User: The target is the DNA mimic protein DMP19 C-terminal domain-containing protein from Propionibacteriaceae.

Target sequence: MSDIDKIWNRAASGDGGEQGDEALAALLLFHGTVMNGGLVNALEVLDEEQIASAVEGYRFFGFDDAAALIVETQVELEDDADPEELEESKDGEFFDLIDDDETVYEALERKLADDPAAFAPIG

Starting nanobody, numbered sequentially: QVQLQESGGGLVQAGGSLRLSCAVSGSFSRILLMDWYRQAPGKQRELVASLYSNGTTYYADSVKGRFTITRDNAKNTVYLQMNSLKPEDTAVYYCHALARLPGGRRSFGFYWGQGTQVTVSS

Predicted complex (target, then binder):
Amino acid sequence: MSDIDKIWNRAASGDGGEQGDEALAALLLFHGTVMNGGLVNALEVLDEEQIASAVEGYRFFGFDDAAALIVETQVELEDDADPEELEESKDGEFFDLIDDDETVYEALERKLADDPAAFAPIG
Amino acid sequence: QVQLQESGGGLVQAGGSLRLSCAVSGSFSRILLMDWYRQAPGKQRELVASLYSNGTTYYADSVKGRFTITRDNAKNTVYLQMNSLKPEDTAVYYCHALARLPGGRRSFGFYWGQGTQVTVSS
Repeated sequence: MSDIDKIWNRAASGDGGEQGDEALAALLLFHGTVMNGGLVNALEVLDEEQIASAVEGYRFFGFDDAAALIVETQVELEDDADPEELEESKDGEFFDLIDDDETVYEALERKLADDPAAFAPIG
Repeated sequence: QVQLQESGGGLVQAGGSLRLSCAVSGSFSRILLMDWYRQAPGKQRELVASLYSNGTTYYADSVKGRFTITRDNAKNTVYLQMNSLKPEDTAVYYCHALARLPGGRRSFGFYWGQGTQVTVSS
């Protein structure tokens, strides 16, 4: 099992304690929720702390445009935009930015290479 | 199209306080997120605090309890109150914002200020 796989699996189980581990865990929870039911659904079912932590997680891994889309969509829903009108367009925009787990795996690999101290020791 | 102007930086003794301001101007329909970053000599730029449009805040562990981010919506200005300053807080502080642009399309972007120097002497 590679170091990337160990860090990924650890974060998916809620383990690890450094900034990068927490960022990955928050991102994976949000990302999995979007993959299951869409972006608007994720914003409806997750609480504000989970959403903010996910945004910081996307920013940590260099997904600034995805983070911006999440925040913009949250604000549109706060402004009483109709969720049904947003669903299809927002899902399309999000998947144009990040369409599968491989994109996230590659970002984790780059971040681990650039800043290994951001992740708890593997062992 | 969006301009951020920081002010309030300067030299202060350890234990002292400063209040940074960031005024947002230009062509935008809404500010979605306001941040403060800092960059110390020889280090990477780091996020210090964030203020979301719904009022949710985030603080880096190194500043939690000492720094407070607030805003004045009427002035499109965000503030960073920095208390109990330490020499480690010495850095250029940058304002950063996520803004939605006008024009009937949903478009957004991140914008940076020029930075303001904060120096904390021991």

All structures and outcomes here come from computation, not laboratory measurement.

The first round is R106F in the binder's CDR3, where the arginine only grazes target E72. What happens?

Expert: Predicted binding is much weaker, and no reliable pose emerges. Losing a positive charge near this acidic surface may matter more than the faint contact suggests.

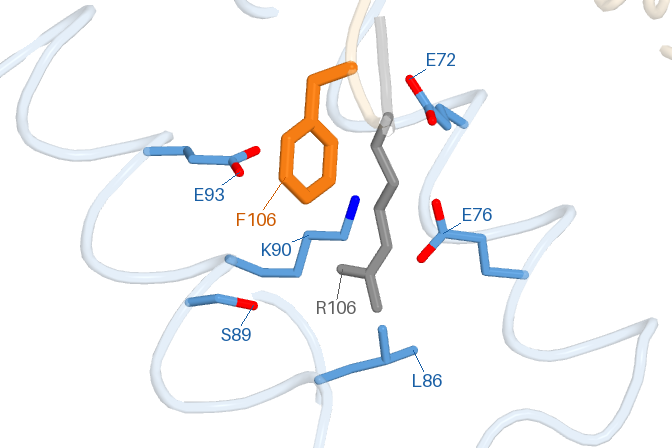
R106F near target E72, E76 and E93, with the old side chain gray, the new one orange and target residues blue. Each close-up shows one of several predicted models, with close polar atoms joined by dashes; the text counts only contacts that most of the models share.

User: What about L32H in CDR1? The leucine rests against target E72 and V75.

Expert: It leaves predicted binding far weaker than at the start, with placement uncertain. A polar ring probably substitutes poorly for leucine against the nonpolar V75.

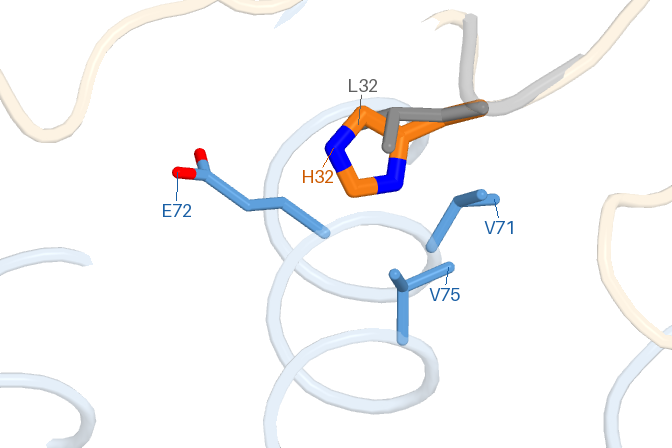
L32H laid onto the earlier pose, beside target V71, E72 and V75.

User: And S50Y in CDR2, where the serine brushes target E56 and R59?

Expert: Predicted binding is weaker. There is no trustworthy pose to inspect, but tyrosine may be too bulky here.

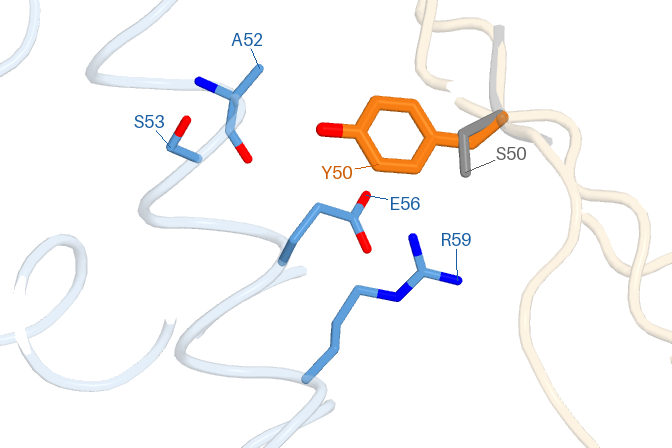
S50Y laid onto the earlier pose, near target E56 and R59.

User: Binder S53, also in CDR2, lightly touches target V75 and E78. How does S53N do?

Expert: This swap also weakens predicted binding. The variant cannot be placed with confidence, and the serine's faint contacts offer no clear explanation.

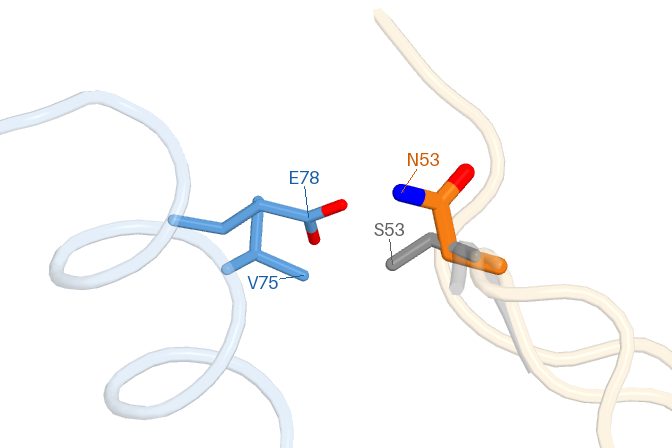
S53N with target V75 and E78.

User: T56K changes a CDR2 threonine that just reaches target E48 and A52. What follows?

Expert: Weaker predicted binding, without a dependable pose. Lysine might seem to suit a nearby glutamate, but opposite charge alone appears insufficient.

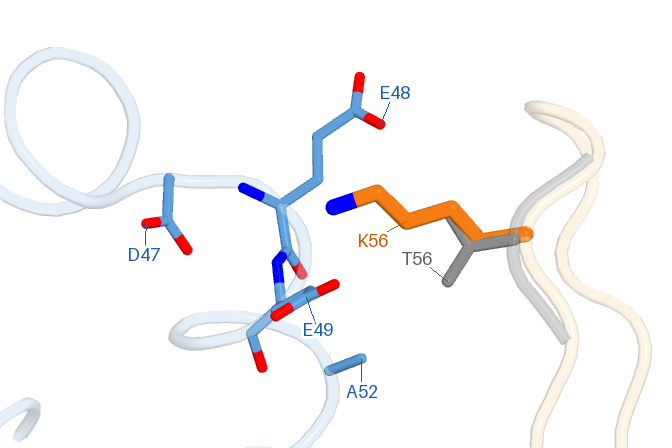
T56K laid onto the earlier pose, near target E48, E49 and A52.

User: In CDR3, F108 lies against target A68 and E72. What does F108T do?

Expert: Predicted binding is stronger, so this becomes the running best. Threonine gives up target A68 but packs against E72 and hydrogen-bonds to it. A small hydroxyl-bearing side chain probably suits that carboxylate better than a nonpolar ring does.

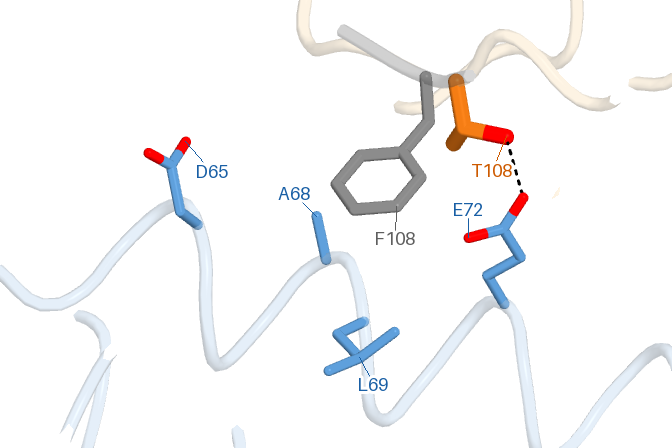
F108T with target A68, L69 and E72.

User: With F108T in place, what about L32T, replacing the leucine against target E72 and V75?

Expert: Predicted binding becomes much weaker, and the pose is unresolved. Taken with histidine, this suggests the position needs leucine's nonpolar reach.

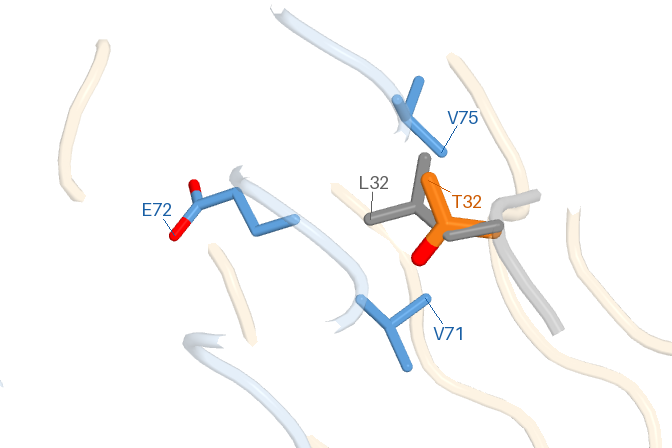
L32T laid onto the earlier pose, beside target V71, E72 and V75.

User: F110 in CDR3 packs against target D64 and A68. How does F110I compare?

Expert: It gives weaker predicted binding than the running best. Isoleucine only skims target D64, and binder T108 stops packing against target E72. The shorter, branched side chain probably cannot cover the same surface as the ring.

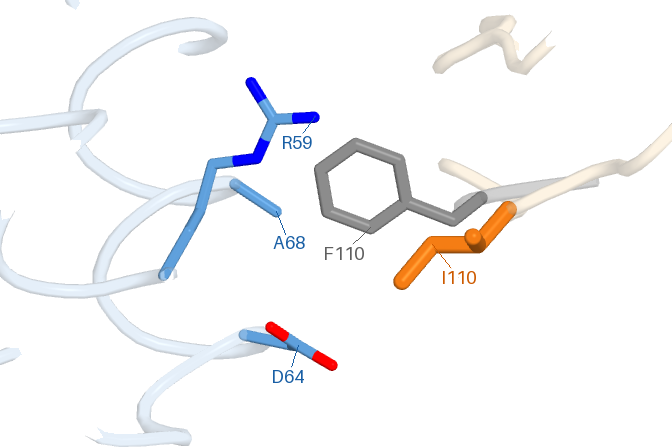
F110I with target R59, D64 and A68.

User: Binder D35 in CDR1 forms a salt bridge with target R59. And D35E?

Expert: Predicted binding is far weaker. The bridge survives, but the longer side chain brings its negative charge close to target E56. Repulsion is the likely cost of this conservative-looking swap.

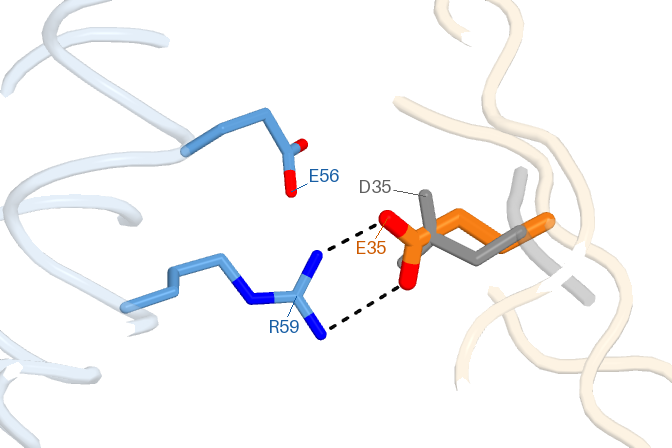
D35E with target E56 and R59.

User: L98 in CDR3 sits against target A68 and V71. What happens with L98F?

Expert: The result is much weaker predicted binding and no convincing pose. A rigid ring may fit this nonpolar patch less well than leucine.

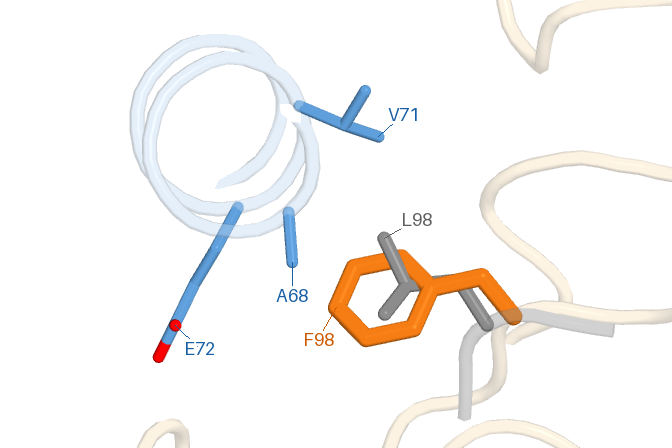
L98F with target A68, V71 and E72.

User: And L98W, replacing that same leucine?

Expert: Predicted binding is weaker than for the running best, though less severely. Tryptophan keeps target A68 and V71 and reaches R59 and A67, but binder L32 and T108 both lose their packing against target E72. Both aromatics may disturb the surrounding fit, with tryptophan's added contacts partly compensating.

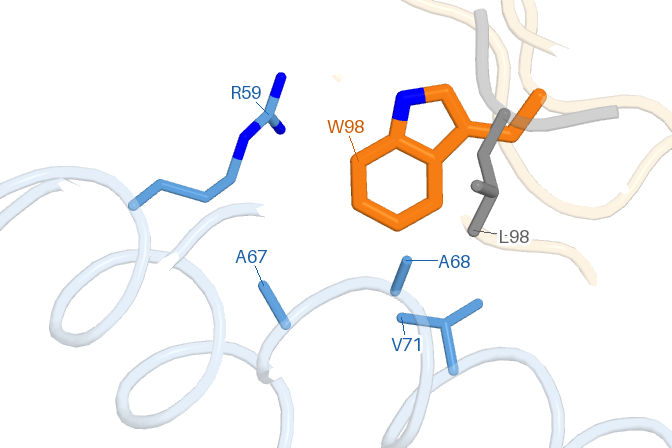
L98W with target R59, A67, A68 and V71.

User: Back at the phenylalanine against target D64 and A68, what does F110W do?

Expert: It strengthens predicted binding and joins F108T in the running best. Tryptophan packs against target R59 and A68 and hydrogen-bonds to the backbone of D64. Its broader ring and NH donor probably explain the gain. Elsewhere, binder N54 gains a hydrogen bond to target E48, while binder Y37 loses its bond to target R59 and binder R106 its salt bridge with target E93.

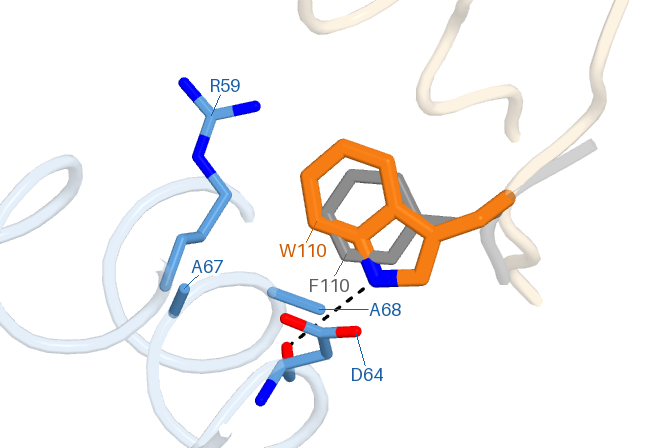
F110W with target R59, D64, A67 and A68.

User: Binder S53 now hydrogen-bonds to target E78. What about S53R?

Expert: Predicted binding comes out weaker. Arginine lies against target V75 instead of bonding to E78. Binder R106 trades a salt bridge with target E76 for one with E93, and binder T108 loses its packing against target E72. Since asparagine also fared worse, serine's small size may matter.

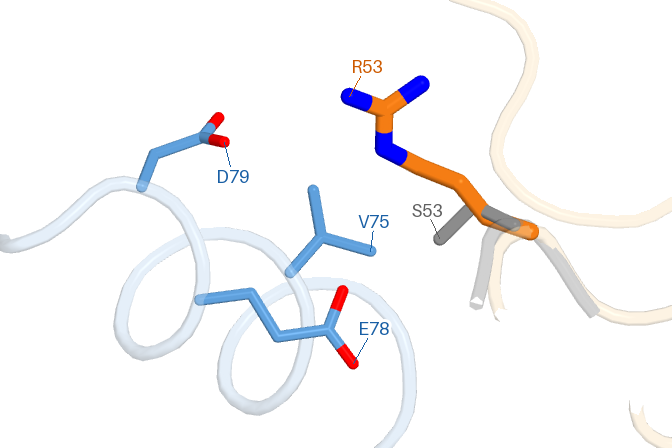
S53R with target V75, E78 and D79.

User: G103 in CDR3 has no lasting contact with the target. How does G103S fare?

Expert: Predicted binding is essentially unchanged, and the swap is not kept. Serine makes no lasting contact either, which probably explains the indifference, although binder R106 loses its salt bridge with target E76.

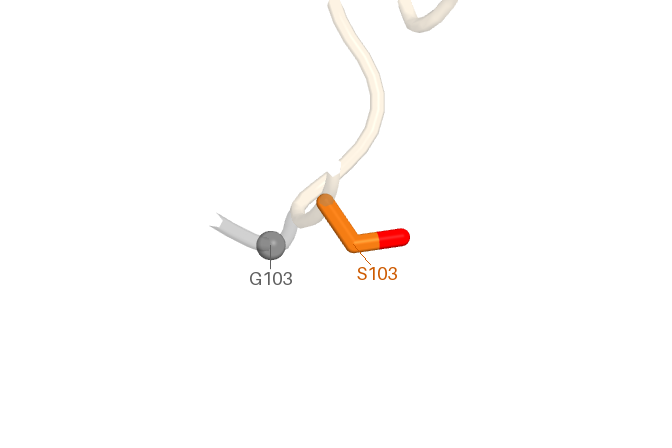
G103S, with no target residue close enough to be drawn.

User: Y58 in CDR2 packs against target E56. What comes of Y58R?

Expert: Stronger predicted binding, so the running best now carries it alongside F108T and F110W. Arginine forms a salt bridge with target E56, hydrogen-bonds to target S53 and packs against target A52. A positive charge that can reach its partner likely drives the gain.

Target R59 regains its hydrogen bond with binder Y37 and loses one with binder S50. Binder Y52 leaves target V55, and binder D61 no longer sits near the like-charged target E22.

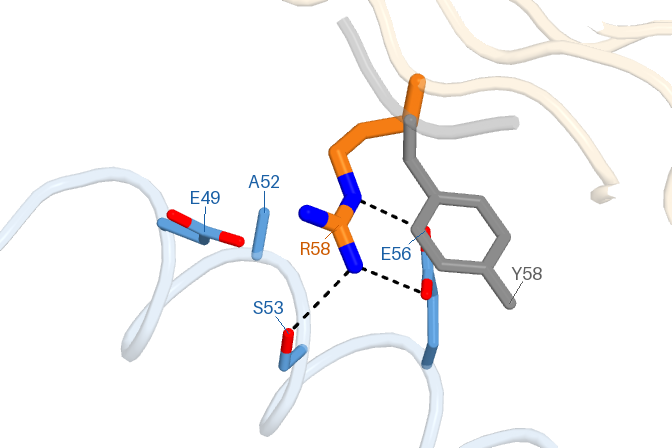
Y58R with target A52, S53 and E56.

User: Binder W110 now packs against target R59, D64 and A68 and bonds to the D64 backbone. What about W110N?

Expert: Predicted binding turns much weaker. Asparagine hydrogen-bonds to target D64 but loses the packing, and binder N54 lets go of target E78. As with isoleucine, the missing aromatic surface is the likely cause, and a hydrogen bond alone does not seem to replace it.

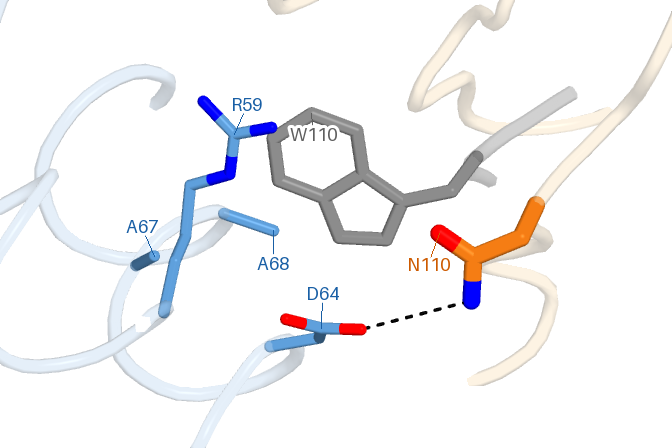
W110N with target R59, D64, A67 and A68.

User: Which design is best overall?

Expert: The one with Y58R+F108T+F110W. Its predicted binding is much stronger than the start's, and its interface is modelled with confidence.

Final sequence: QVQLQESGGGLVQAGGSLRLSCAVSGSFSRILLMDWYRQAPGKQRELVASLYSNGTTRYADSVKGRFTITRDNAKNTVYLQMNSLKPEDTAVYYCHALARLPGGRRSTGWYWGQGTQVTVSS

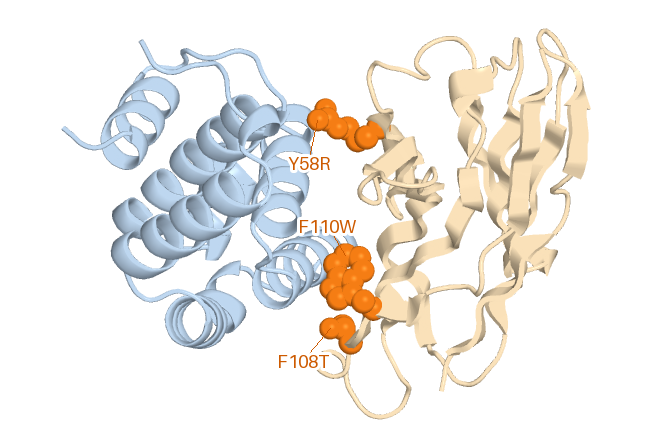
The whole final complex, target pale blue and binder pale orange, with side chains that differ from the start as orange spheres.

User: What does this target want from a binder?

Expert: The predictions favor close-fitting nonpolar side chains on the exposed patch of its helices, with well-placed polar partners for the surrounding charges. On the binder, that means leucine at 32 against target E72 and V75, leucine at 98 against target A68 and V71, and a large aromatic at 110, with tryptophan the best tried, across target R59, D64 and A68.

Among polar positions, they favor binder R58 for target E56, binder T108 for target E72, and the short binder D35 for target R59. The final model also pairs binder R30 with target D79, binder N54 with target E48 and E78, and binder Y37 with target R59, though no swap tests these positions.

They disfavor polar replacements at binder position 32, aromatics at 98, smaller side chains at 110, extra bulk at 50 or 53, a longer acid at 35, and phenylalanine in place of R106. Although the target is acidic, binder T56K and S53R both weaken predicted binding, so added positive charge seems to help only where it can pair directly with a carboxylate.